Student: The target is the bacterial small ribosomal subunit protein bS16: MTVIRLTRMGRNKKPFYRIVVTDSRKRRDSGWIESIGYFNPVVEPKVLKIDEERYNYWLSVGAKPSEKVKKLASK

The starting antibody Fv, with each chain numbered sequentially, is: VH: EVQLVESGGGLVQPGRSLRLSCAASGFTLSSYDMHWARQVPGKGLEWVSGIIYGVGYLEYADSVKGRFAMSRDNAKNSLYLEMNSLRTEDTALYYCAKVSPFLSRGSHHGMDVWGQGTTVTVSS VL: DIQMTQSPSSLSASVGDRVTITCRASQSIVNQLSWYQQKPGKAPKLLINSASRLQSGVPPWFSGSGSGTDFTLTISSLQPEDFATYYCQQFYRLPATFGQGTKVEIK

The predicted pose of the binder on its target:
Amino acid sequence: MTVIRLTRMGRNKKPFYRIVVTDSRKRRDSGWIESIGYFNPVVEPKVLKIDEERYNYWLSVGAKPSEKVKKLASK
Amino acid sequence: EVQLVESGGGLVQPGRSLRLSCAASGFTLSSYDMHWARQVPGKGLEWVSGIIYGVGYLEYADSVKGRFAMSRDNAKNSLYLEMNSLRTEDTALYYCAKVSPFLSRGSHHGMDVWGQGTTVTVSS
Amino acid sequence: DIQMTQSPSSLSASVGDRVTITCRASQSIVNQLSWYQQKPGKAPKLLINSASRLQSGVPPWFSGSGSGTDFTLTISSLQPEDFATYYCQQFYRLPATFGQGTKVEIK
């Protein structure tokens, strides 16, 4: 099953994330199929950058975004 | 036709400051992740700092954190590295580089365009 | 931070030899590894992205393999223009650390 989730790119104690497409059977922060964006939670306002073409493609082929990714992308 | 040109290097005494410039042509610099790397003559490459496009994220190597500040000027299509409190170990050839497009398919992450570098010598 | 260890640090080889350079990450970086070639007096040139994807214009006798922690750059038949220093770099987490380099010299 293909999922769209956050994975950490930042250093310890400085959160910064990639938005990745991965296989749900793998551990969080393990391998991914594609990286499609970034999320910076440590600035105000928090900043999301996502490749909308790739996001919509993966949704169209049945990928399931995590609840956090859904909330971020709905804005 | 995509090109990066570094400038602003020179000979300075320890404790002084320099500002390096990186002028981009053939692409819009603010649309890409940009990095600085350095190389002591005859030695290996060291990552110095980077900026992630569109998300306001800056990071520095521990060896320069608190002393170096990275910035850009979109109107001049230029990237800067302000180097303060310089030390002899900061002596190196400094490169700026562009990372593969954020929005490219396949998640390419390599530093695909490099300048030719500008030399900084810190000596008493 | 993720340490990248290259092996060997230098090697001597003849034209036509098969050359293998390894890069080991201190933790999994998936396939987020790039290989660079650097000739004296020149800027590094990106050869391989994402562990195995050859960049445009790179000769077909270069190849990359590996995932997780162990990666290999292979030069299947070394040419005179391939005597250079080679670096790996991970981009999985910042700082985007380089390996120490591997110098390939003429025997």
């Amino acid at each position: 099953m293909t999922v769209i989730r956050l994975t950490r790119m930042g250093r310890n104690k400085k959160p910064f994330y990639r938005i990745v497409v991965t296989d749900s059977r793998k551990r969080r922060d393990s391998g991914w199929i594609e990286s499609i964006g970034y999320f910076n939670p440590v600035v105000e306002p928090k900043v999301l950058k996502i490749d909308e073409e790739r996001y919509n493609y993966w949704l169209s082929v049945g990928a399931k975004p995590s609840e956090k990714v859904k909330k971020l992308a709905s804005k | 036709e995509v090109q990066l040109v570094e400038s602003g290097g020179g000979l300075v005494q320890p404790g002084r400051s320099l500002r390096l410039s990186c002028a981009a042509s053939g692409f819009t610099l603010s649309s890409y992740d940009m990095h600085w790397a350095r190389q002591v003559p005859g030695k290996g490459l060291e990552w110095v700092s980077g900026i992630i496009y569109g998300v306001g994220y800056l990071e520095y190597a521990d060896s320069v954190k608190g002393r170096f500040a990275m910035s850009r000027d979109n109107a001049k299509n230029s990237l800067y590295l302000e180097m303060n409190s310089l030390r002899t170990e900061d002596t190196a050839l400094y490169y700026c580089a562009k990372v593969s497009p954020f929005l490219s398919r396949g998640s390419h992450h390599g530093m695909d365009v490099w300048g030719q570098g500008t030399t900084v010598t810190v000596s008493s | 931070d993720i340490q990248m260890t290259q092996s060997p640090s230098s090697l001597s080889a003849s034209v036509g030899d098969r050359v293998t350079i390894t890069c080991r990450a201190s933790q999994s970086i998936v396939n987020q590894l790039s290989w660079y070639q650097q000739k004296p007096g020149k800027a590094p040139k990106l050869l391989i992205n994402s562990a195995s994807r050859l960049q445009s214009g790179v000769p077909p006798w270069f190849s990359g393999s590996g995932s997780g922690t162990d990666f290999t750059l292979t030069i299947s038949s070394l040419q005179p223009e391939d005597f250079a220093t080679y670096y790996c770099q991970q981009f999985y987490r910042l700082p985007a650390t380089f390996g120490q380099g591997t110098k390939v010299e003429i025997k």

All structures and binding outcomes here are computed, and none has been tested experimentally.

What happens with heavy F102->H, L103->F and S107->G, plus light Y92->R?

Tutor: Predicted binding is about unchanged, so the parent sequence stays. Heavy 102 trades packing against target G37, Y38 and K49 for a backbone hydrogen bond to Y38, while heavy F103 takes over G37 and K49. Light 92 leaves target R18 and W32 to bond with T7 and R8. Gains and losses may cancel.

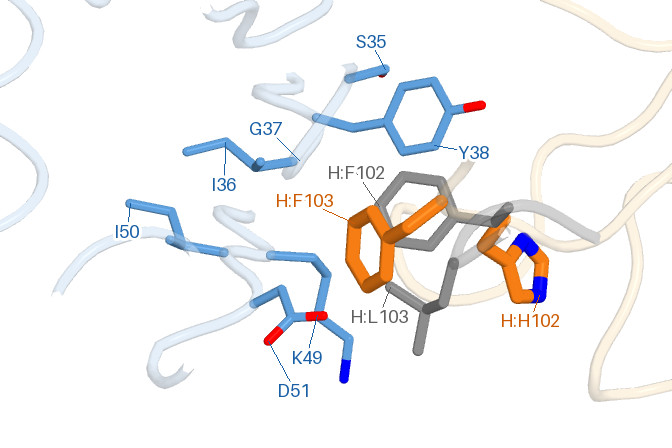
Heavy L103->F and F102->H near target Y38, K49 and D51, with old side chains gray, new ones orange and target residues blue. In every panel, a dashed line is a polar contact in that particular model; the text follows the consensus of the predictions, so the two can differ.

Student: And heavy I52->P, Y57->S, E59->F and S107->H?

Tutor: This variant is predicted to bind far more weakly, with no reliable placement on the target. In the parent sequence, heavy I52 and Y57 rest against target F16, and heavy E59 forms salt bridges with target R11 and K14. Disturbing both packing and charge pairing probably costs too much.

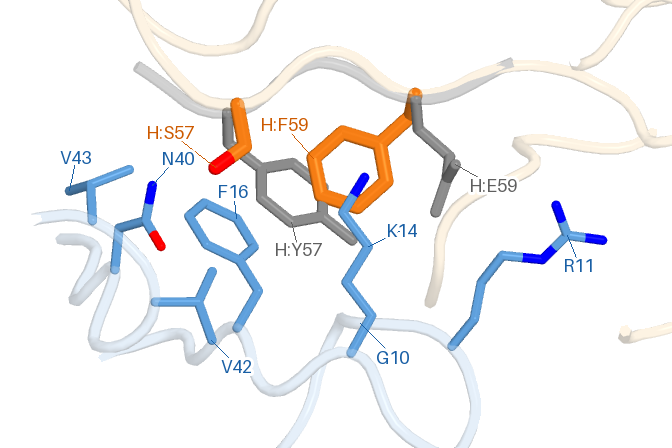
Heavy Y57->S and E59->F, overlaid on the earlier pose near target R11, K14 and F16.

Student: What about heavy Y53->L, E59->V and L103->Q, with light Y92->F?

Tutor: Predicted binding is again far weaker, and the pose is uncertain. Heavy 59 loses its charge, while the residues touching target K49, D51 and W32 also change. No single swap can be blamed.

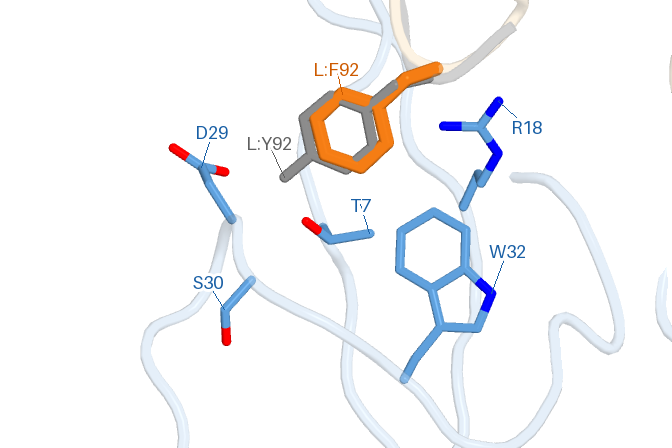
Light Y92->F near target R18 and W32.

Student: Next, heavy G56->R and H109->Y?

Tutor: The pair is predicted to bind more tightly and becomes the parent sequence. Heavy G56 only grazed the target, whereas arginine lies against V43 and makes a backbone hydrogen bond to N40. Heavy 109, previously without a steady partner, hydrogen-bonds to target Y38. The light chain also gains contacts with target D29 and S30, though heavy F102 loses its packing. Longer reach may help at either position.

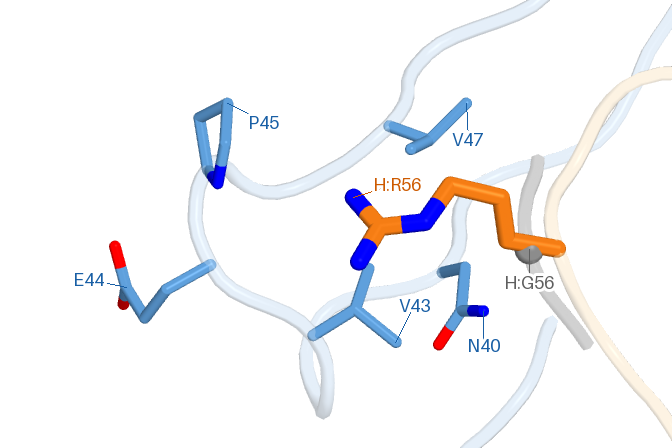
Heavy G56->R beside target N40 and V43.

Student: Suppose we take heavy R56->G, L58->I, S107->Y and Y109->G.

Tutor: That is predicted to bind more weakly. The glycines give up the new hold on target N40, V43 and Y38, and heavy 107 loses a hydrogen bond to the target's I33 backbone. Heavy I58 keeps its backbone bond to target K14, so it seems the least likely cause.

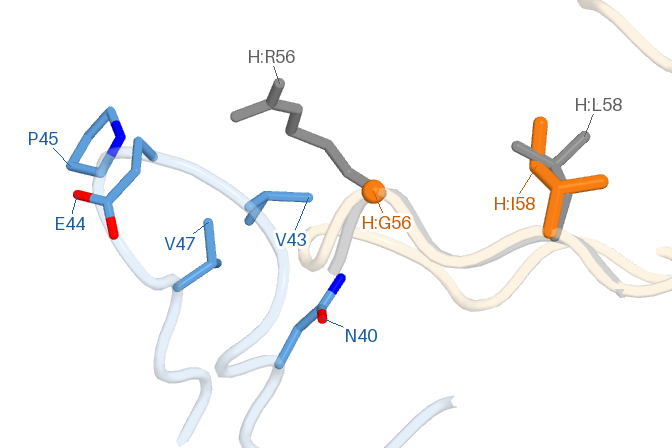
Heavy R56->G and L58->I, with target N40 and V43.

Student: How about heavy G54->A and Y109->H?

Tutor: Weaker binding is predicted. Alanine, like glycine, merely brushes target V47 and K49. Histidine loses the hydrogen bond to target Y38, which suggests that tyrosine's reach matters, although heavy E59's salt bridge to target R11 also disappears.

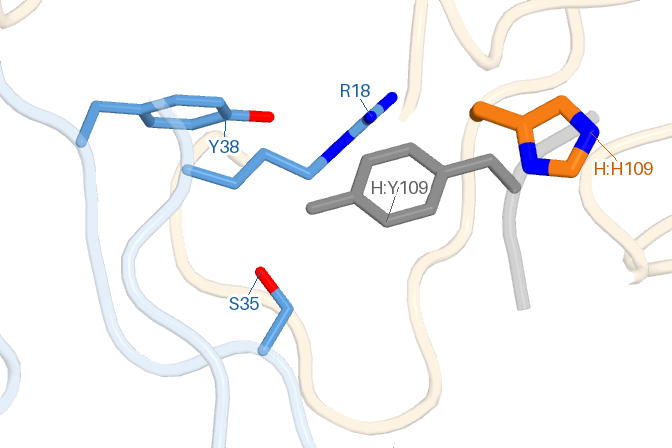
Heavy Y109->H near target R18, S35 and Y38.

Student: And heavy R56->P with light V30->I?

Tutor: The variant is predicted to bind about as tightly, and isn't kept. Proline exchanges contacts with target N40 and V43 for V47, while the larger isoleucine adds target W32 to D29 and G31. Arginine therefore seems replaceable at heavy 56, at least in this pairing.

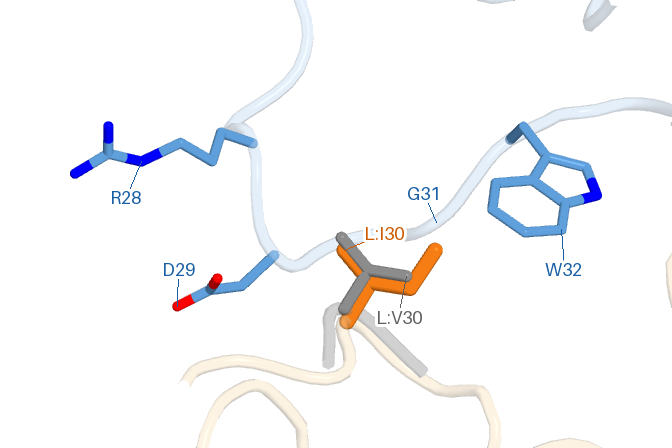
Light V30->I beside target D29, G31 and W32.

Student: What of heavy G54->I and E59->Q, with light Y92->G and P95->A?

Tutor: It is predicted to bind far more weakly, without a dependable pose. Heavy E59 and light P95 both met target R11, and light Y92 rested against target W32. Glutamine cannot form a salt bridge and glycine has no ring to offer, so several supports probably go together.

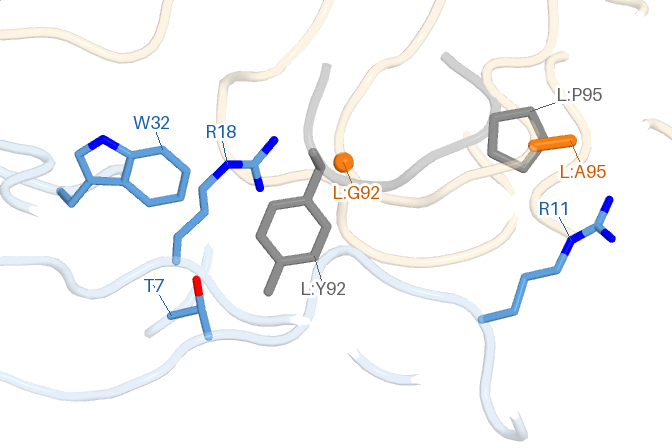
Light Y92->G and P95->A near target R11 and W32.

Student: Then heavy S104->A and Y109->R?

Tutor: Predicted binding weakens. Both positions touched target Y38, and neither replacement finds a steady partner. Arginine is long enough, but its positive charge may sit poorly near target R18.

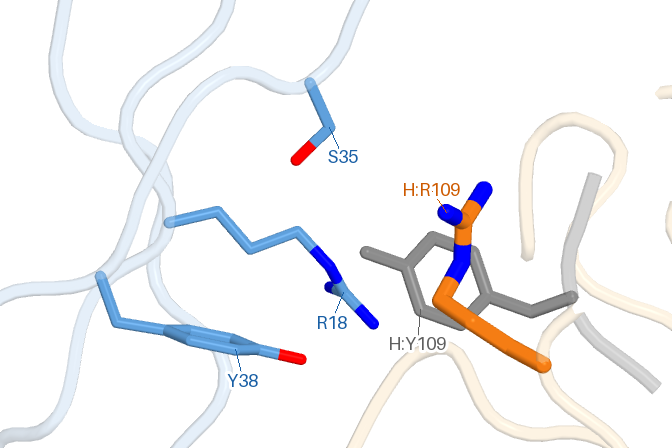
Heavy Y109->R near target R18 and Y38.

Student: What does light R93->S do alone?

Tutor: It is predicted to weaken binding. Serine still touches target M9 and removes a positive charge close to target R8, but loses arginine's hydrogen bond to the G10 backbone. Relieving that repulsion apparently doesn't repay what the longer side chain supplied.

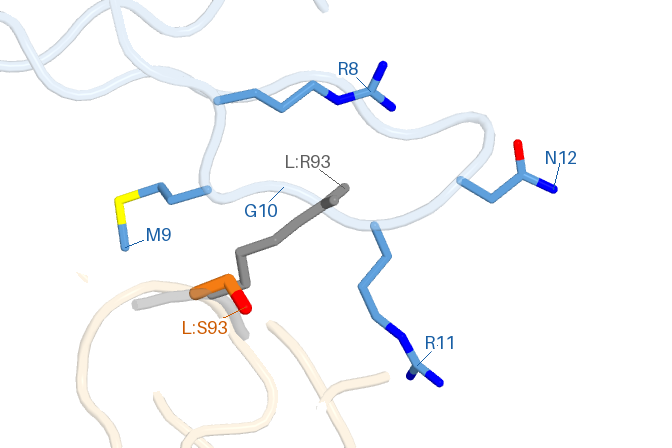
Light R93->S beside target R8, M9 and G10.

Student: And heavy I52->F?

Tutor: This one is predicted to bind more tightly, and is carried forward. Isoleucine sat against target F16 and Y38; phenylalanine keeps both and reaches M9. A broad ring plausibly fills this hydrophobic patch better. Heavy D33 now hydrogen-bonds to target Y38 in place of heavy Y109, and the gain comes despite heavy E59 losing its salt bridge to target R11.

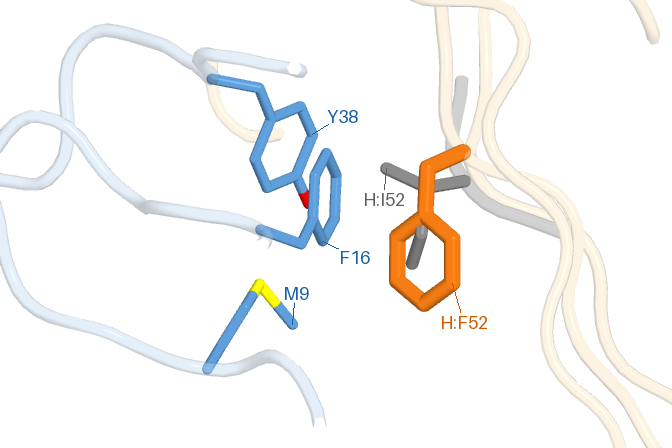
Heavy I52->F among target M9, F16 and Y38.

Student: How do heavy L103->R and light R93->P fare?

Tutor: Together they are predicted to bind far more weakly. Heavy R103 gains a salt bridge with target D51, and light P93 still touches target M9. However, neighbouring light Y92 loses its backbone hydrogen bond to target R18. Proline may distort that loop, but the contacts don't explain so large a drop.

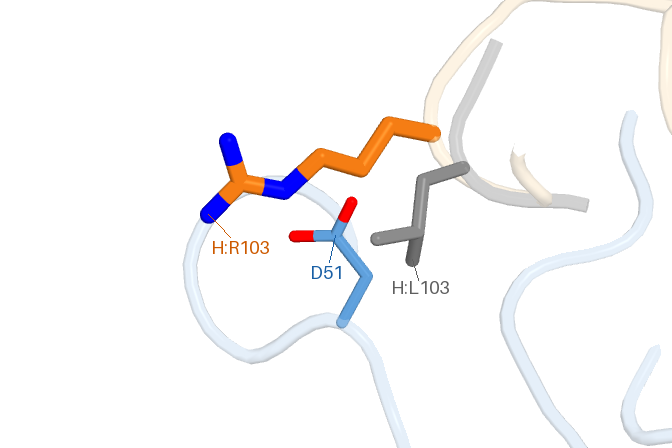
Heavy L103->R beside target D51.

Student: What about heavy Y53->Q and L103->S, with light F91->L and R93->I?

Tutor: Tighter binding is predicted, making this the parent sequence. The swapped residues actually touch less: heavy 53 loosens from target K49, heavy 103 leaves D51, and light 93 only skims R8, M9 and G10. Light L91 keeps the backbone bond to target R18. Heavy E59 regains its salt bridge to target R11, which may help, but the contacts single out no swap.

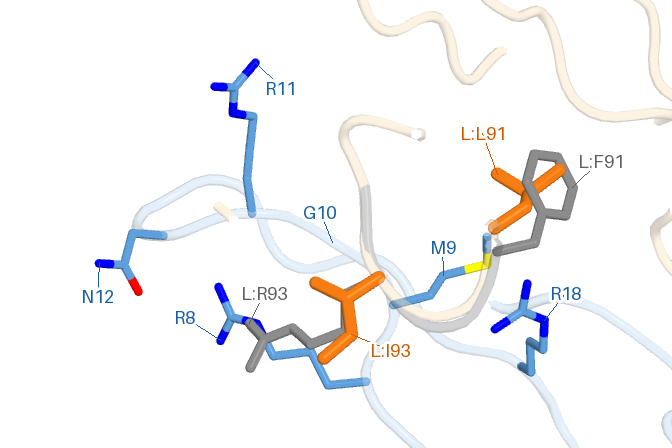
Light R93->I and F91->L near target M9 and R18.

Student: Now heavy R105->Y and G106->S, with light Y92->F and L94->K?

Tutor: Predicted binding is far weaker, with no trustworthy pose. Heavy R105 lay against the like-charged target R54, so replacing it might seem helpful. But light L94 nestled against target M9, their backbones hydrogen-bonded, and lysine brings positive charge to a basic loop. That is one possible cause, as is losing the hydroxyl of light Y92.

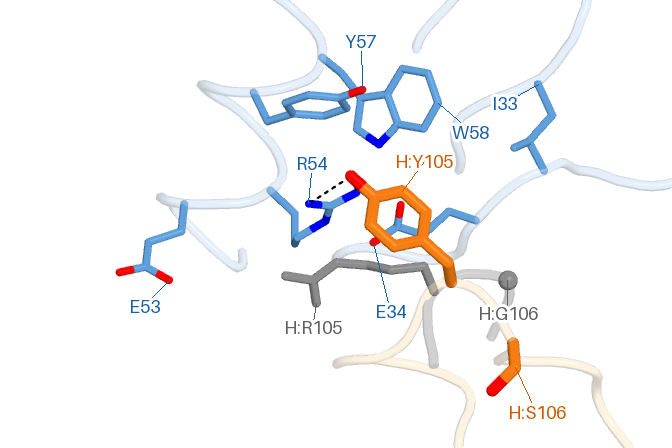
Heavy R105->Y and G106->S near target I33 and R54.

Student: And heavy G54->N with S107->Y?

Tutor: Predicted binding hardly moves, so neither is kept. Asparagine finds no steady partner where glycine brushed target V47 and K49. Tyrosine still lies against target S35 but loses serine's hydrogen bond to its backbone. The added bulk seems tolerated rather than useful.

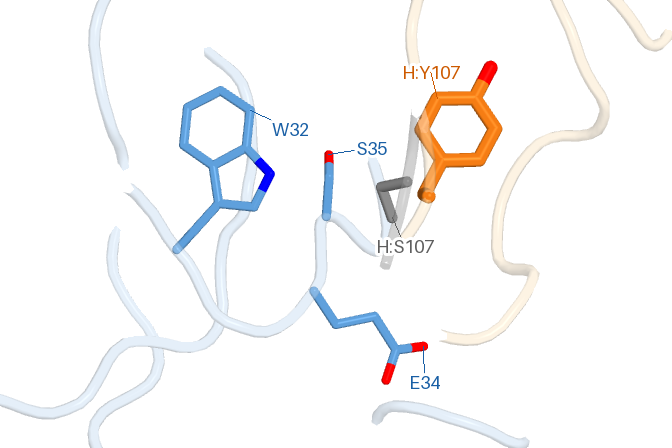
Heavy S107->Y beside target S35.

Student: What happens with light V30->Q and Q32->Y?

Tutor: The variant is predicted to bind far more weakly, and its placement is unreliable. Light V30 fitted against target D29 and G31, and light Q32 against W32. Both replacements are larger and may crowd this surface, although isoleucine was tolerated at light 30.

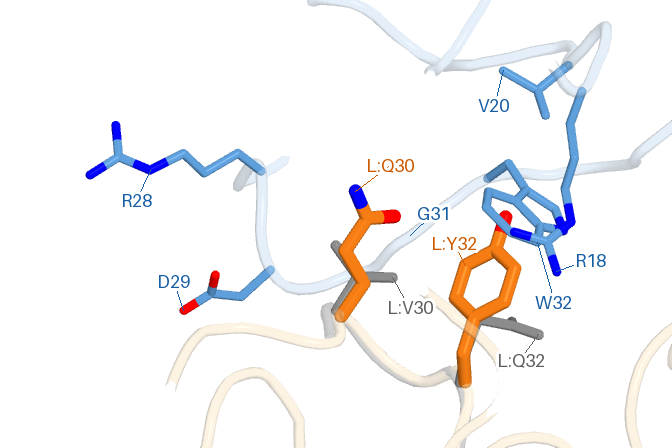
Light V30->Q and Q32->Y, overlaid on the earlier pose near target D29, G31 and W32.

Student: And heavy F52->L with Y109->Q?

Tutor: Far weaker binding is predicted. Leucine still meets target M9, F16 and Y38, though perhaps less fully. Glutamine loses tyrosine's packing against target R18, W32 and S35, and its hydrogen bond to S35. That points toward heavy 109, without isolating it.

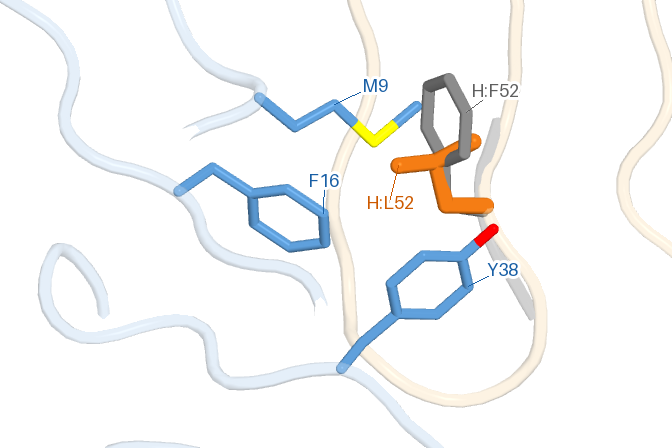
Heavy F52->L among target M9, F16 and Y38.

Student: Which design is best overall?

Tutor: The one carrying heavy I52->F, Y53->Q, G56->R, L103->S and H109->Y, with light F91->L and R93->I. It has a confidently modelled interface and is predicted to bind far more tightly than the start.

Its sequence is: VH: EVQLVESGGGLVQPGRSLRLSCAASGFTLSSYDMHWARQVPGKGLEWVSGIFQGVRYLEYADSVKGRFAMSRDNAKNSLYLEMNSLRTEDTALYYCAKVSPFSSRGSHYGMDVWGQGTTVTVSS VL: DIQMTQSPSSLSASVGDRVTITCRASQSIVNQLSWYQQKPGKAPKLLINSASRLQSGVPPWFSGSGSGTDFTLTISSLQPEDFATYYCQQLYILPATFGQGTKVEIK

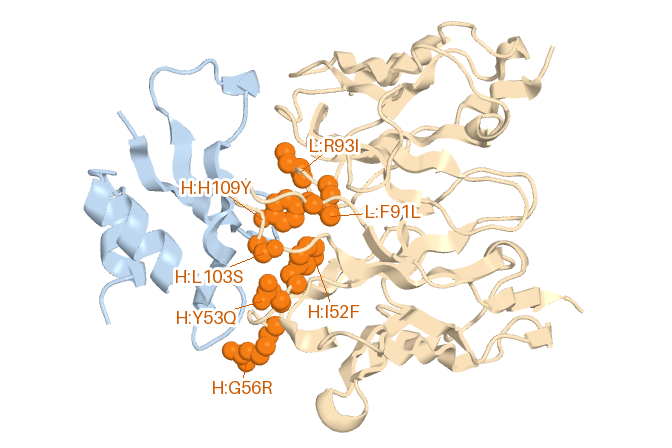
The final complex, with the target pale blue, the binder pale orange and side chains that differ from the start as orange spheres.

Student: So what does this target want from a binder?

Tutor: The predictions favor an aromatic ring at heavy 52 against target M9, F16 and Y38, supported by heavy V55 and Y57. They also favor tyrosine at heavy 109, whose ring and hydroxyl serve target R18, W32 and S35. Acidic residues suit the basic loop: heavy E59, heavy D62 and light D1 pair with target R11, and heavy E59 also with K14. Light 91, 92 and 94 provide backbone bonds to target R18 and M9, while light Q32 and Y92 rest against target W32.

Heavy 56, 103 and 107 look more adaptable. The predictions discourage neutralizing heavy E59, replacing heavy Y109, enlarging light 30 and 32 together, and putting serine or proline at light 93 or lysine at light 94. Most of these warnings come from combined swaps, so the individual causes remain uncertain.